We began with an antibody Fv set against a DUF4258 domain-containing protein from Burkholderiaceae.

The target sequence: MTTNRDWEALIHKIAQGGGRVEFTDHAWKQMDARDISSSMAMDTLRNGRIIRPPQVNDATGETKCRMEHYCAGEEVRVVVAVTGTGANTAVVITAFTTSE

The starting design: VH: DVQLQESGPSLVKPSQTLSLTCSVTGDEITIFSLSWIRKFPGNRLEYMGYVSGGDYKFYNPSLKSRISITRDTSKNQYYLDLNSVTTEDTATYYCANLLNFYWGQGTLVTVSA VL: DIVLTQSPATLSVTPGNSVSLSCRASQSIHKDVHWYQQKSHESPRLLIKAASERHSGIPSRFSGSGSGTDFTLSINSVETEDFGMYFCQQQYRRYFTFGGGTKLEIK

Computed backbone of the complex, before any changes:
Amino acid sequence: MTTNRDWEALIHKIAQGGGRVEFTDHAWKQMDARDISSSMAMDTLRNGRIIRPPQVNDATGETKCRMEHYCAGEEVRVVVAVTGTGANTAVVITAFTTSE
Amino acid sequence: DVQLQESGPSLVKPSQTLSLTCSVTGDEITIFSLSWIRKFPGNRLEYMGYVSGGDYKFYNPSLKSRISITRDTSKNQYYLDLNSVTTEDTATYYCANLLNFYWGQGTLVTVSA
Amino acid sequence: DIVLTQSPATLSVTPGNSVSLSCRASQSIHKDVHWYQQKSHESPRLLIKAASERHSGIPSRFSGSGSGTDFTLSINSVETEDFGMYFCQQQYRRYFTFGGGTKLEIK
């Protein structure tokens, strides 16, 4: 059973140098619009927590995780996808701040 | 591991197009983003532009419309074209994934008659 | 455009002494500055990410500080292998830029 803590540890490892992080074009556009820097997003992936259960797509093997971290005076949230528990690449789908 | 390697001619004549290739090994480039950077003889670095995994492109305004960055996902390669070069374009050219701090080895291109 | 101004342009130092290199941003960029070392005929080597986080494998004599507009790279007890170019680089906006560089040379 893969727990929130297991997914969190995987994403931390990838973002801290154990893998590669990429951003979708959608993520870049949303970050520009919301004034969220790439460093804020990366800090969230390195040091953030997963509070909500990840969304696993059994057909594709993709798991979407929502990472949360207080960064630069804001609560930053990053939606990131990985393919399985052995992934070495994490793809940022979007990022946003606490606007509920 | 991911490796980047630049290739292309080391000598280009003024007014010609400088064309370089960046080959990626160790991963597929379908989500990979790549930047081109050059280092002038005086050791100044210049960010030239990038292409994203979704084929979104951004170019340094100082290079105006004479730069083109493209890719071929079937060959796992990126391309830099710089039109109408002058001796001022003599530099070492690097391809890089700056988010993940991967750099190629660089290739020196000299523009002279 | 976010302009990064590095100073001094050249810094002559005797090995064993300590130095500080400055990078000033034209607007606040929070901590979105990276520091690179580049020796002759080599690719840039990452030293410090996000203003103060030392990259894996970088000797502890390298440290970074600052936020907002003023950033500093410090090298305690410079060693002979430390001579070369040093660049700051910002990633606050998608149009990434580099500082003009500081050349660290033997006195």

Residues are numbered sequentially along each chain, not by an antibody scheme. Nobody measured binding here: every structure and effect came from a structure prediction model.

The heavy chain lay along a target strand. Its Asp27 formed a salt bridge with target Arg20, its Ser33 and Asn97 hydrogen-bonded to target Glu22, and its Leu99 rested on target Phe23 and Trp28. The light chain covered target Ser37 to Ser39, while its Arg93 and Arg94 paired with target Asp35 and Asp32, respectively.

## Step 1: Light-chain Glu53

Our model suggested that light-chain E53D did not affect recognition of the target. The glutamate had only grazed target Arg46, and the shorter aspartate made no lasting contact, so there was probably little to lose. We kept the starting design.

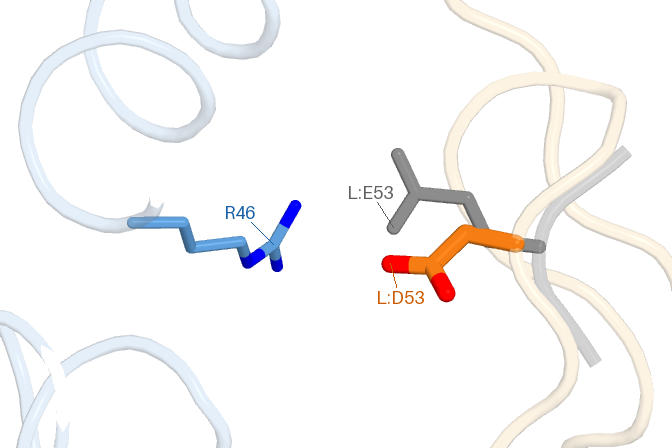
Light-chain E53D beside target Arg46, with the old side chain gray, the new one orange and target residues blue. In every panel, a dashed line is a polar contact in that particular model; a bond that most other predictions lack is treated as absent in the text.

## Step 2: Heavy-chain Tyr102

Owing to heavy-chain Y102S, the complex was predicted to weaken greatly. The tyrosine had only brushed target Arg20, yet with serine the model found no reliable pose. So light a contact does not explain the loss; perhaps the ring supported CDR-H3 itself. Tyrosine stayed.

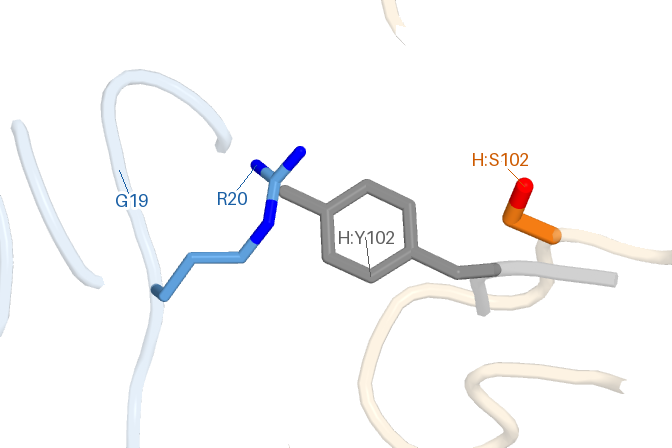
Heavy-chain Y102S with target Gly19 and Arg20.

## Step 3: Heavy-chain Gly54

From what the model said, heavy-chain G54D likely enhanced binding by a wide margin. Glycine had hardly touched target Asp25, whereas aspartate packed against target Thr24 and hydrogen-bonded to the Asp25 backbone, plausibly filling an empty spot beside CDR-H2.

The pose shifted too. The backbones of heavy-chain Glu28 and Ile31 bonded to target Arg20, and Ile31 reached target Val91, while heavy-chain Asp27 lost its salt bridge and Ser52 its bond to target Asp25. This became the best design so far.

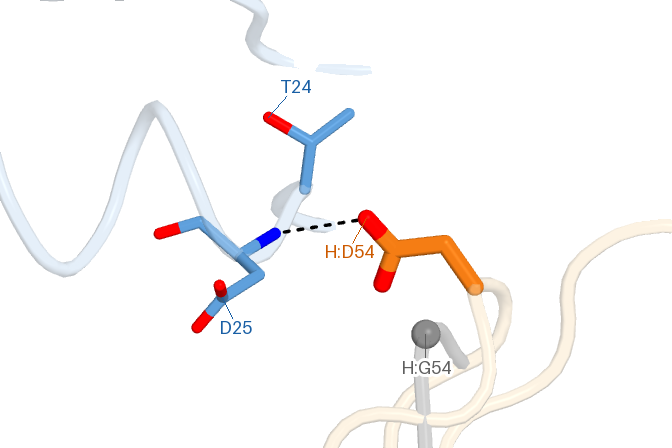
Heavy-chain G54D with target Thr24 and Asp25.

## Step 4: Heavy-chain Asn100 and light-chain Asp32

The model suggested that heavy-chain N100D + light-chain D32F severely hindered recognition. Heavy-chain Asn100 had leaned on target Arg20 and bonded to the Val21 backbone, and light-chain Asp32 now had hydrogen bonds to target Ser37 and Ser39. The variant had no trustworthy pose. Aspartate lacks asparagine's donor group, and phenylalanine's ring cannot make such bonds, so either could have been responsible. We took neither forward.

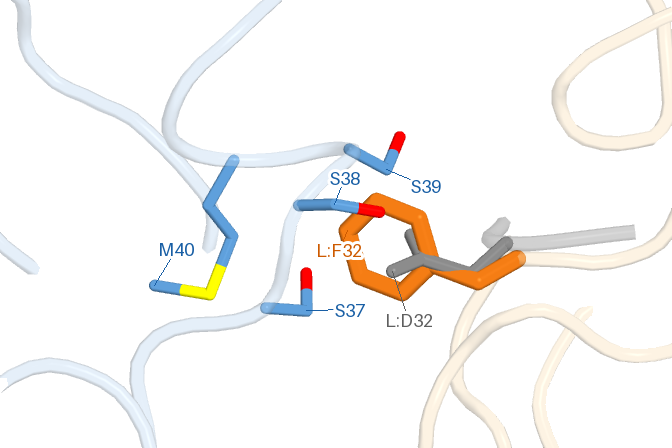
Light-chain D32F, laid onto the earlier pose, with target Ser37 to Met40.

## Step 5: Heavy-chain Asp54

With heavy-chain D54Y, the complex was expected to hold much as before. Tyrosine gave up the bond to the target Asp25 backbone, but still packed on target Thr24 and added Val91. That suggested that occupying this spot mattered more than carrying a charge. Aspartate remained.

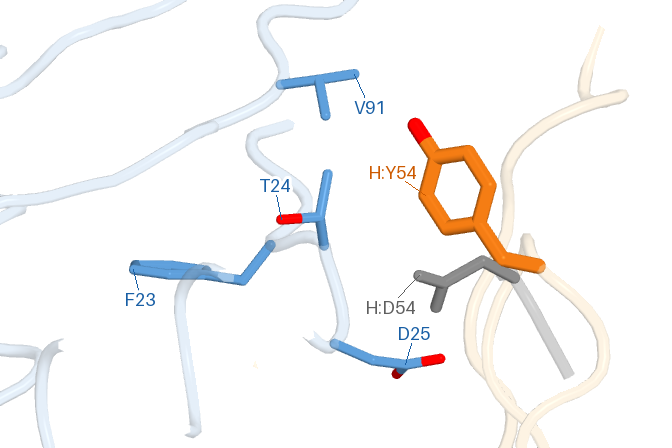
Heavy-chain D54Y with target Phe23, Thr24, Asp25 and Val91.

## Step 6: Heavy-chain Tyr50 and light-chain Asp32

By the model's account, heavy-chain Y50S + light-chain D32H likely diminished binding. Serine lost the tyrosine's faint contact with target Trp28. Histidine packed on target Ser39 and Asp43 but made none of the aspartate's hydrogen bonds. The pose moved, pulling heavy-chain Asp54 off target Thr24. We could not divide the blame, and dropped both mutations.

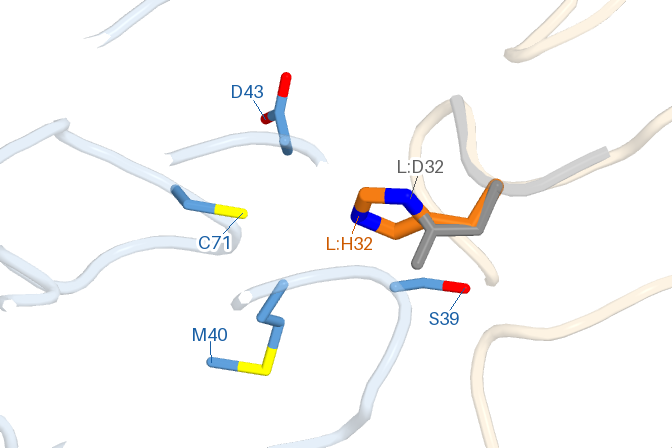
Light-chain D32H, with the old binder laid onto the new pose, near target Ser39, Met40 and Asp43.

## Step 7: Heavy-chain Ile29

Our model suggested that heavy-chain I29V left recognition unchanged. Both side chains merely skimmed target Arg20, so one carbon fewer apparently made little difference. The mutation was not retained.

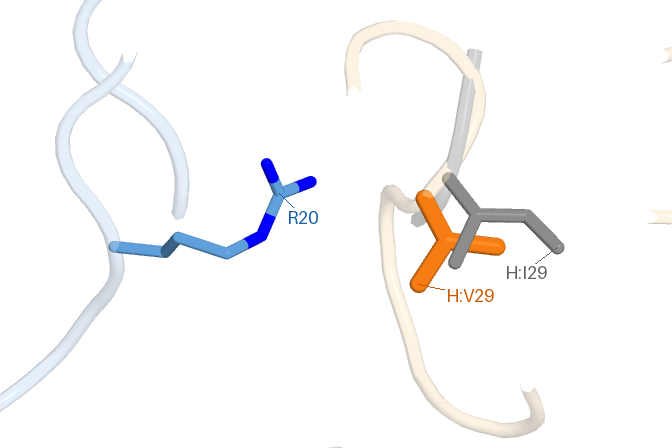
Heavy-chain I29V beside target Arg20.

## Step 8: Light-chain Arg93

After light-chain R93K, the predicted complex stayed about as strong. In the best design so far, arginine bridged both target Asp32 and Asp35, while lysine held only Asp32. A positive charge near this acidic patch seemed sufficient, although we stayed with arginine.

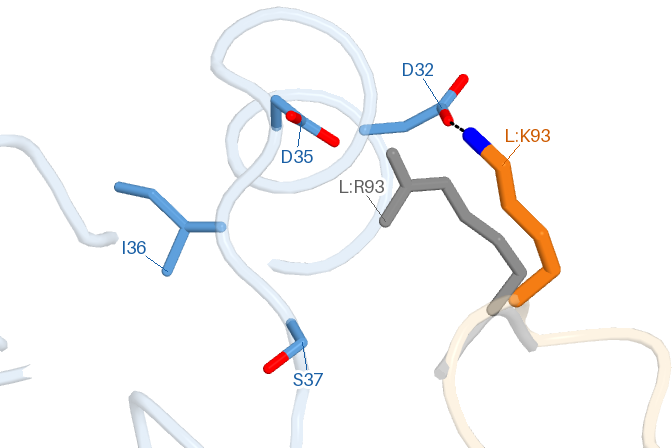
Light-chain R93K with target Asp32, Asp35, Ile36 and Ser37.

## Step 9: Light-chain Asp32

From what the model said, light-chain D32M likely cut binding sharply. Methionine still packed on target Ser39, but the hydrogen bonds to Ser37 and Ser39 vanished. The pose shifted, and light-chain Tyr92 and Phe96 lost target Asp35 and Trp28, respectively. This mutation came alone, so it pointed to the aspartate itself, whose compact carboxylate probably suits serine hydroxyls and backbone amides. We kept it.

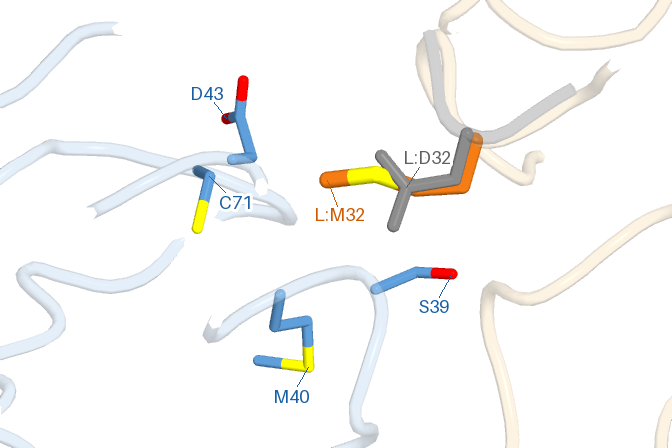
Light-chain D32M, with the old binder laid onto the new pose, near target Ser39, Met40 and Asp43.

## Step 10: Light-chain Asp32 and Ala50

The model indicated that light-chain D32Q + A50L badly hindered recognition. Glutamine hydrogen-bonded to target Ser38 and Ser39, though no longer to Ser37, and leucine lost alanine's marginal contact with Ser39. Those contacts hardly explain so large a drop. The aspartate's length and charge may have mattered, or leucine may have been too bulky. Both mutations were discarded.

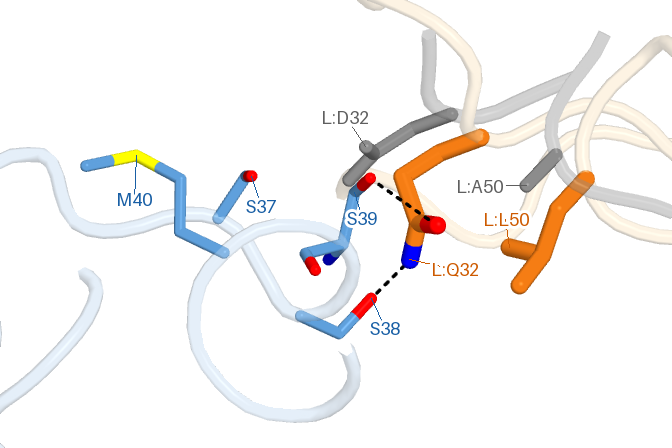
Light-chain D32Q + A50L with target Ser37 to Met40.

## Step 11: Heavy-chain Phe32 and Asn97

Owing to heavy-chain F32T + N97D, the modelled complex weakened considerably. Threonine added a hydrogen bond to target Arg20, where phenylalanine had only packed. Aspartate formed a salt bridge with Arg20 but abandoned asparagine's bond to target Glu22, a residue it would tend to repel. Heavy-chain Ile31 also lost its hold on target Arg20, Glu22 and Val91. The new polar contacts apparently did not repay these losses, and we moved on without the pair.

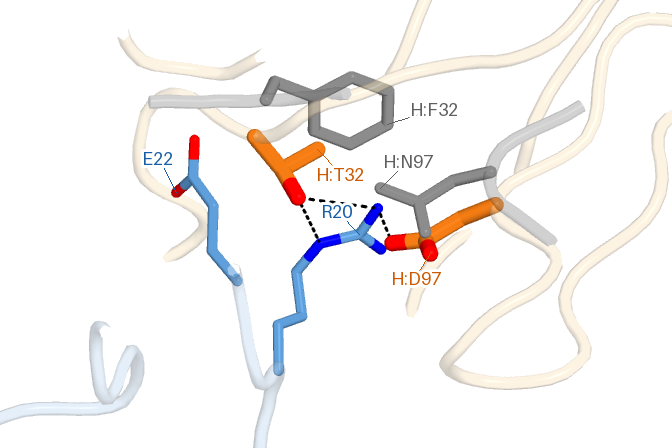
Heavy-chain F32T + N97D with target Arg20 and Glu22.

## Step 12: Heavy-chain Tyr56 and light-chain Arg93

According to the model, heavy-chain Y56F + light-chain R93G likely reduced binding. Phenylalanine packed on target Asp25 just as tyrosine had. Glycine, however, surrendered the salt bridges to target Asp32 and Asp35, and light-chain Phe96 left target Trp28. Since lysine had been tolerated, the missing charge was the likelier cause, though it was not tested alone. The pair was set aside.

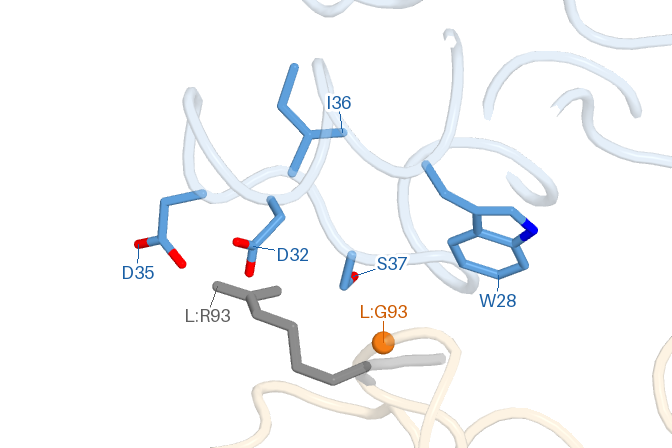
Light-chain R93G with target Trp28, Asp32, Asp35 and Ser37.

## Step 13: Heavy-chain Glu28 and Asn97

Our model suggested that heavy-chain E28W + N97K strongly impaired recognition. Glu28 had bonded to target Thr89 and, through its backbone, to Arg20, while Asn97 had bonded to target Glu22. No dependable pose emerged for the variant. Lysine might seem a natural partner for glutamate, but either larger side chain may have failed to fit. Neither was kept.

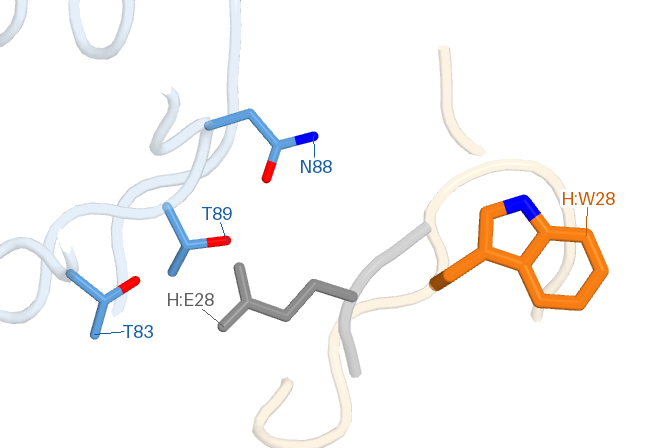
Heavy-chain E28W with target Thr83, Asn88 and Thr89.

## Step 14: Heavy-chain Ile31 and Tyr56

With heavy-chain I31Q + Y56Q, the complex was predicted to remain about as stable. Gln31 kept the backbone bond to target Arg20 but lost isoleucine's packing on Glu22 and Val91, and Gln56 still lay against target Asp25. Heavy-chain Asp27 regained target Arg20 and Tyr50 bonded to target Trp28, perhaps compensating. The best design so far stood.

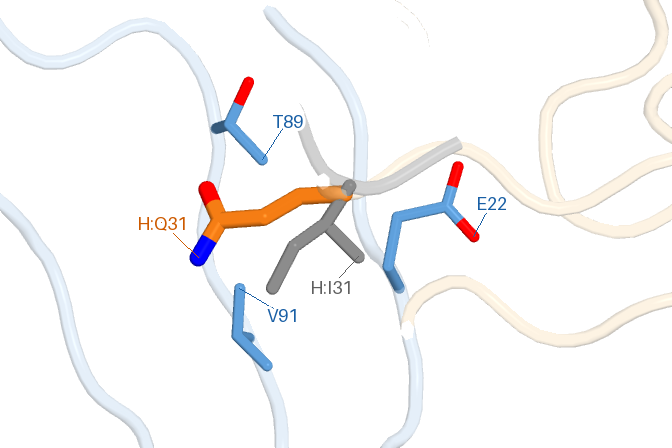
Heavy-chain I31Q with target Glu22, Thr89 and Val91.

## Step 15: Heavy-chain Asp54 and light-chain Ala50

From what the model said, heavy-chain D54S + light-chain A50T likely lowered binding steeply. Serine hydrogen-bonded to target Asp25 but no longer packed on Thr24, and heavy-chain Ile31 came away from target Arg20, Glu22 and Val91. Threonine, like alanine, only grazed the target. Serine may have been too small to do what aspartate and tyrosine did, though the light-chain mutation could have contributed. We kept neither.

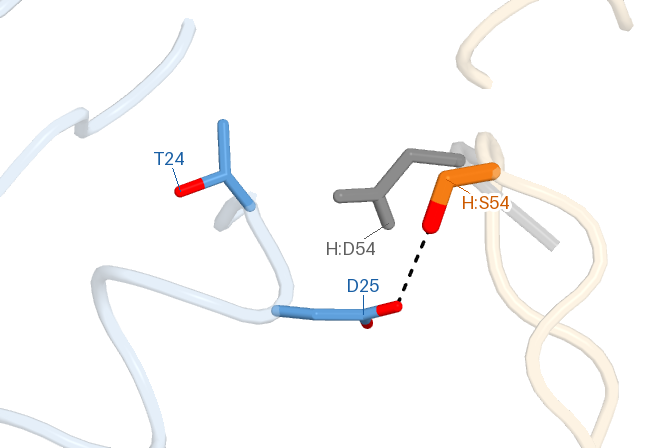
Heavy-chain D54S with target Thr24 and Asp25.

## Step 16: Heavy-chain Tyr50 and light-chain Tyr92

The model suggested that heavy-chain Y50R + light-chain Y92F hindered recognition. Arginine made only glancing contact with target Asp25 and Trp28. Phenylalanine preserved the packing on target Ser37 but lacked the hydroxyl that had bonded to Asp35, and light-chain Asp32 lost its bond to target Ser37. A loosened polar network was one plausible reason, but the mutations were not separated. Both tyrosines stayed.

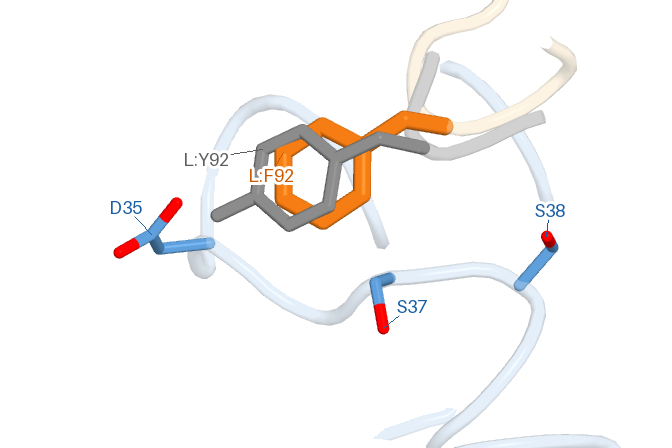
Light-chain Y92F with target Asp35, Ser37 and Ser38.

## Step 17: Heavy-chain Gly53 and Tyr56

Owing to heavy-chain G53V + Y56F, the complex was predicted to strengthen. Glycine had made no stable contact, whereas valine packed against target Glu22 and Thr24. Phenylalanine maintained the contact with target Asp25. Heavy-chain Ile31 moved from target Glu22 and Val91 to Thr89, heavy-chain Asp27 regained its salt bridge, and heavy-chain Tyr50 bonded to target Trp28.

Valine filling a gap was an attractive explanation, although no variant isolated it. We carried both mutations into a new best design so far.

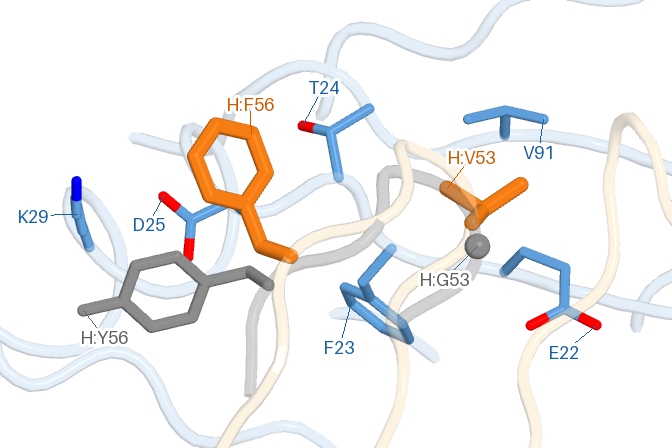
Heavy-chain G53V + Y56F with target Glu22, Thr24 and Asp25.

## Step 18: Heavy-chain Phe32

In the model's view, heavy-chain F32W likely diminished binding. Both rings packed on target Arg20, so the contacts offered no explanation; the larger indole may simply have fitted less well. Phenylalanine stayed.

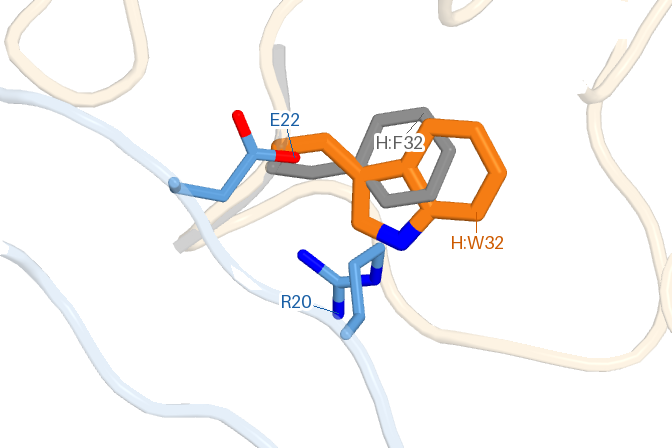
Heavy-chain F32W with target Arg20 and Glu22.

## The final design and its target

The best design overall came from step 17. It carried heavy-chain G53V + G54D + Y56F, had a confidently modelled interface, and was predicted to bind far better than the start.

Its sequence: VH: DVQLQESGPSLVKPSQTLSLTCSVTGDEITIFSLSWIRKFPGNRLEYMGYVSVDDFKFYNPSLKSRISITRDTSKNQYYLDLNSVTTEDTATYYCANLLNFYWGQGTLVTVSA VL: DIVLTQSPATLSVTPGNSVSLSCRASQSIHKDVHWYQQKSHESPRLLIKAASERHSGIPSRFSGSGSGTDFTLSINSVETEDFGMYFCQQQYRRYFTFGGGTKLEIK

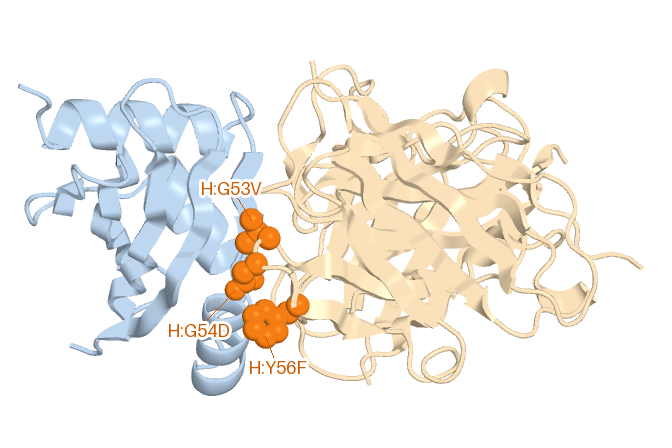
The final complex, with the target pale blue, the binder pale orange and the side chains that differ from the start as orange spheres.

So what did this target want? Around target Glu22 to Asp25, the predictions favored a filled-out CDR-H2: aspartate or tyrosine at heavy-chain 54, large enough to reach target Thr24, and valine at 53 together with phenylalanine at 56. Along target Arg20 to Glu22, they favored keeping heavy-chain Phe32 and Tyr102, with neutral hydrogen-bonding residues at 33, 97 and 100. Heavy-chain Leu99 supplied hydrophobic packing on target Phe23 and Trp28, though it was never varied.

On the light chain, the predictions favored aspartate at 32 against the target's serines, arginine or lysine at 93 facing its acidic patch, and Tyr92 with its hydroxyl. Light-chain 53 and heavy-chain 29 tolerated conservative changes.

They argued against replacing light-chain Asp32, shrinking heavy-chain Tyr102 to serine or enlarging heavy-chain Phe32. With less certainty, because these mutations came in pairs, they also discouraged a charge at heavy-chain 97, a larger residue at light-chain 50 and the loss of heavy-chain Tyr50.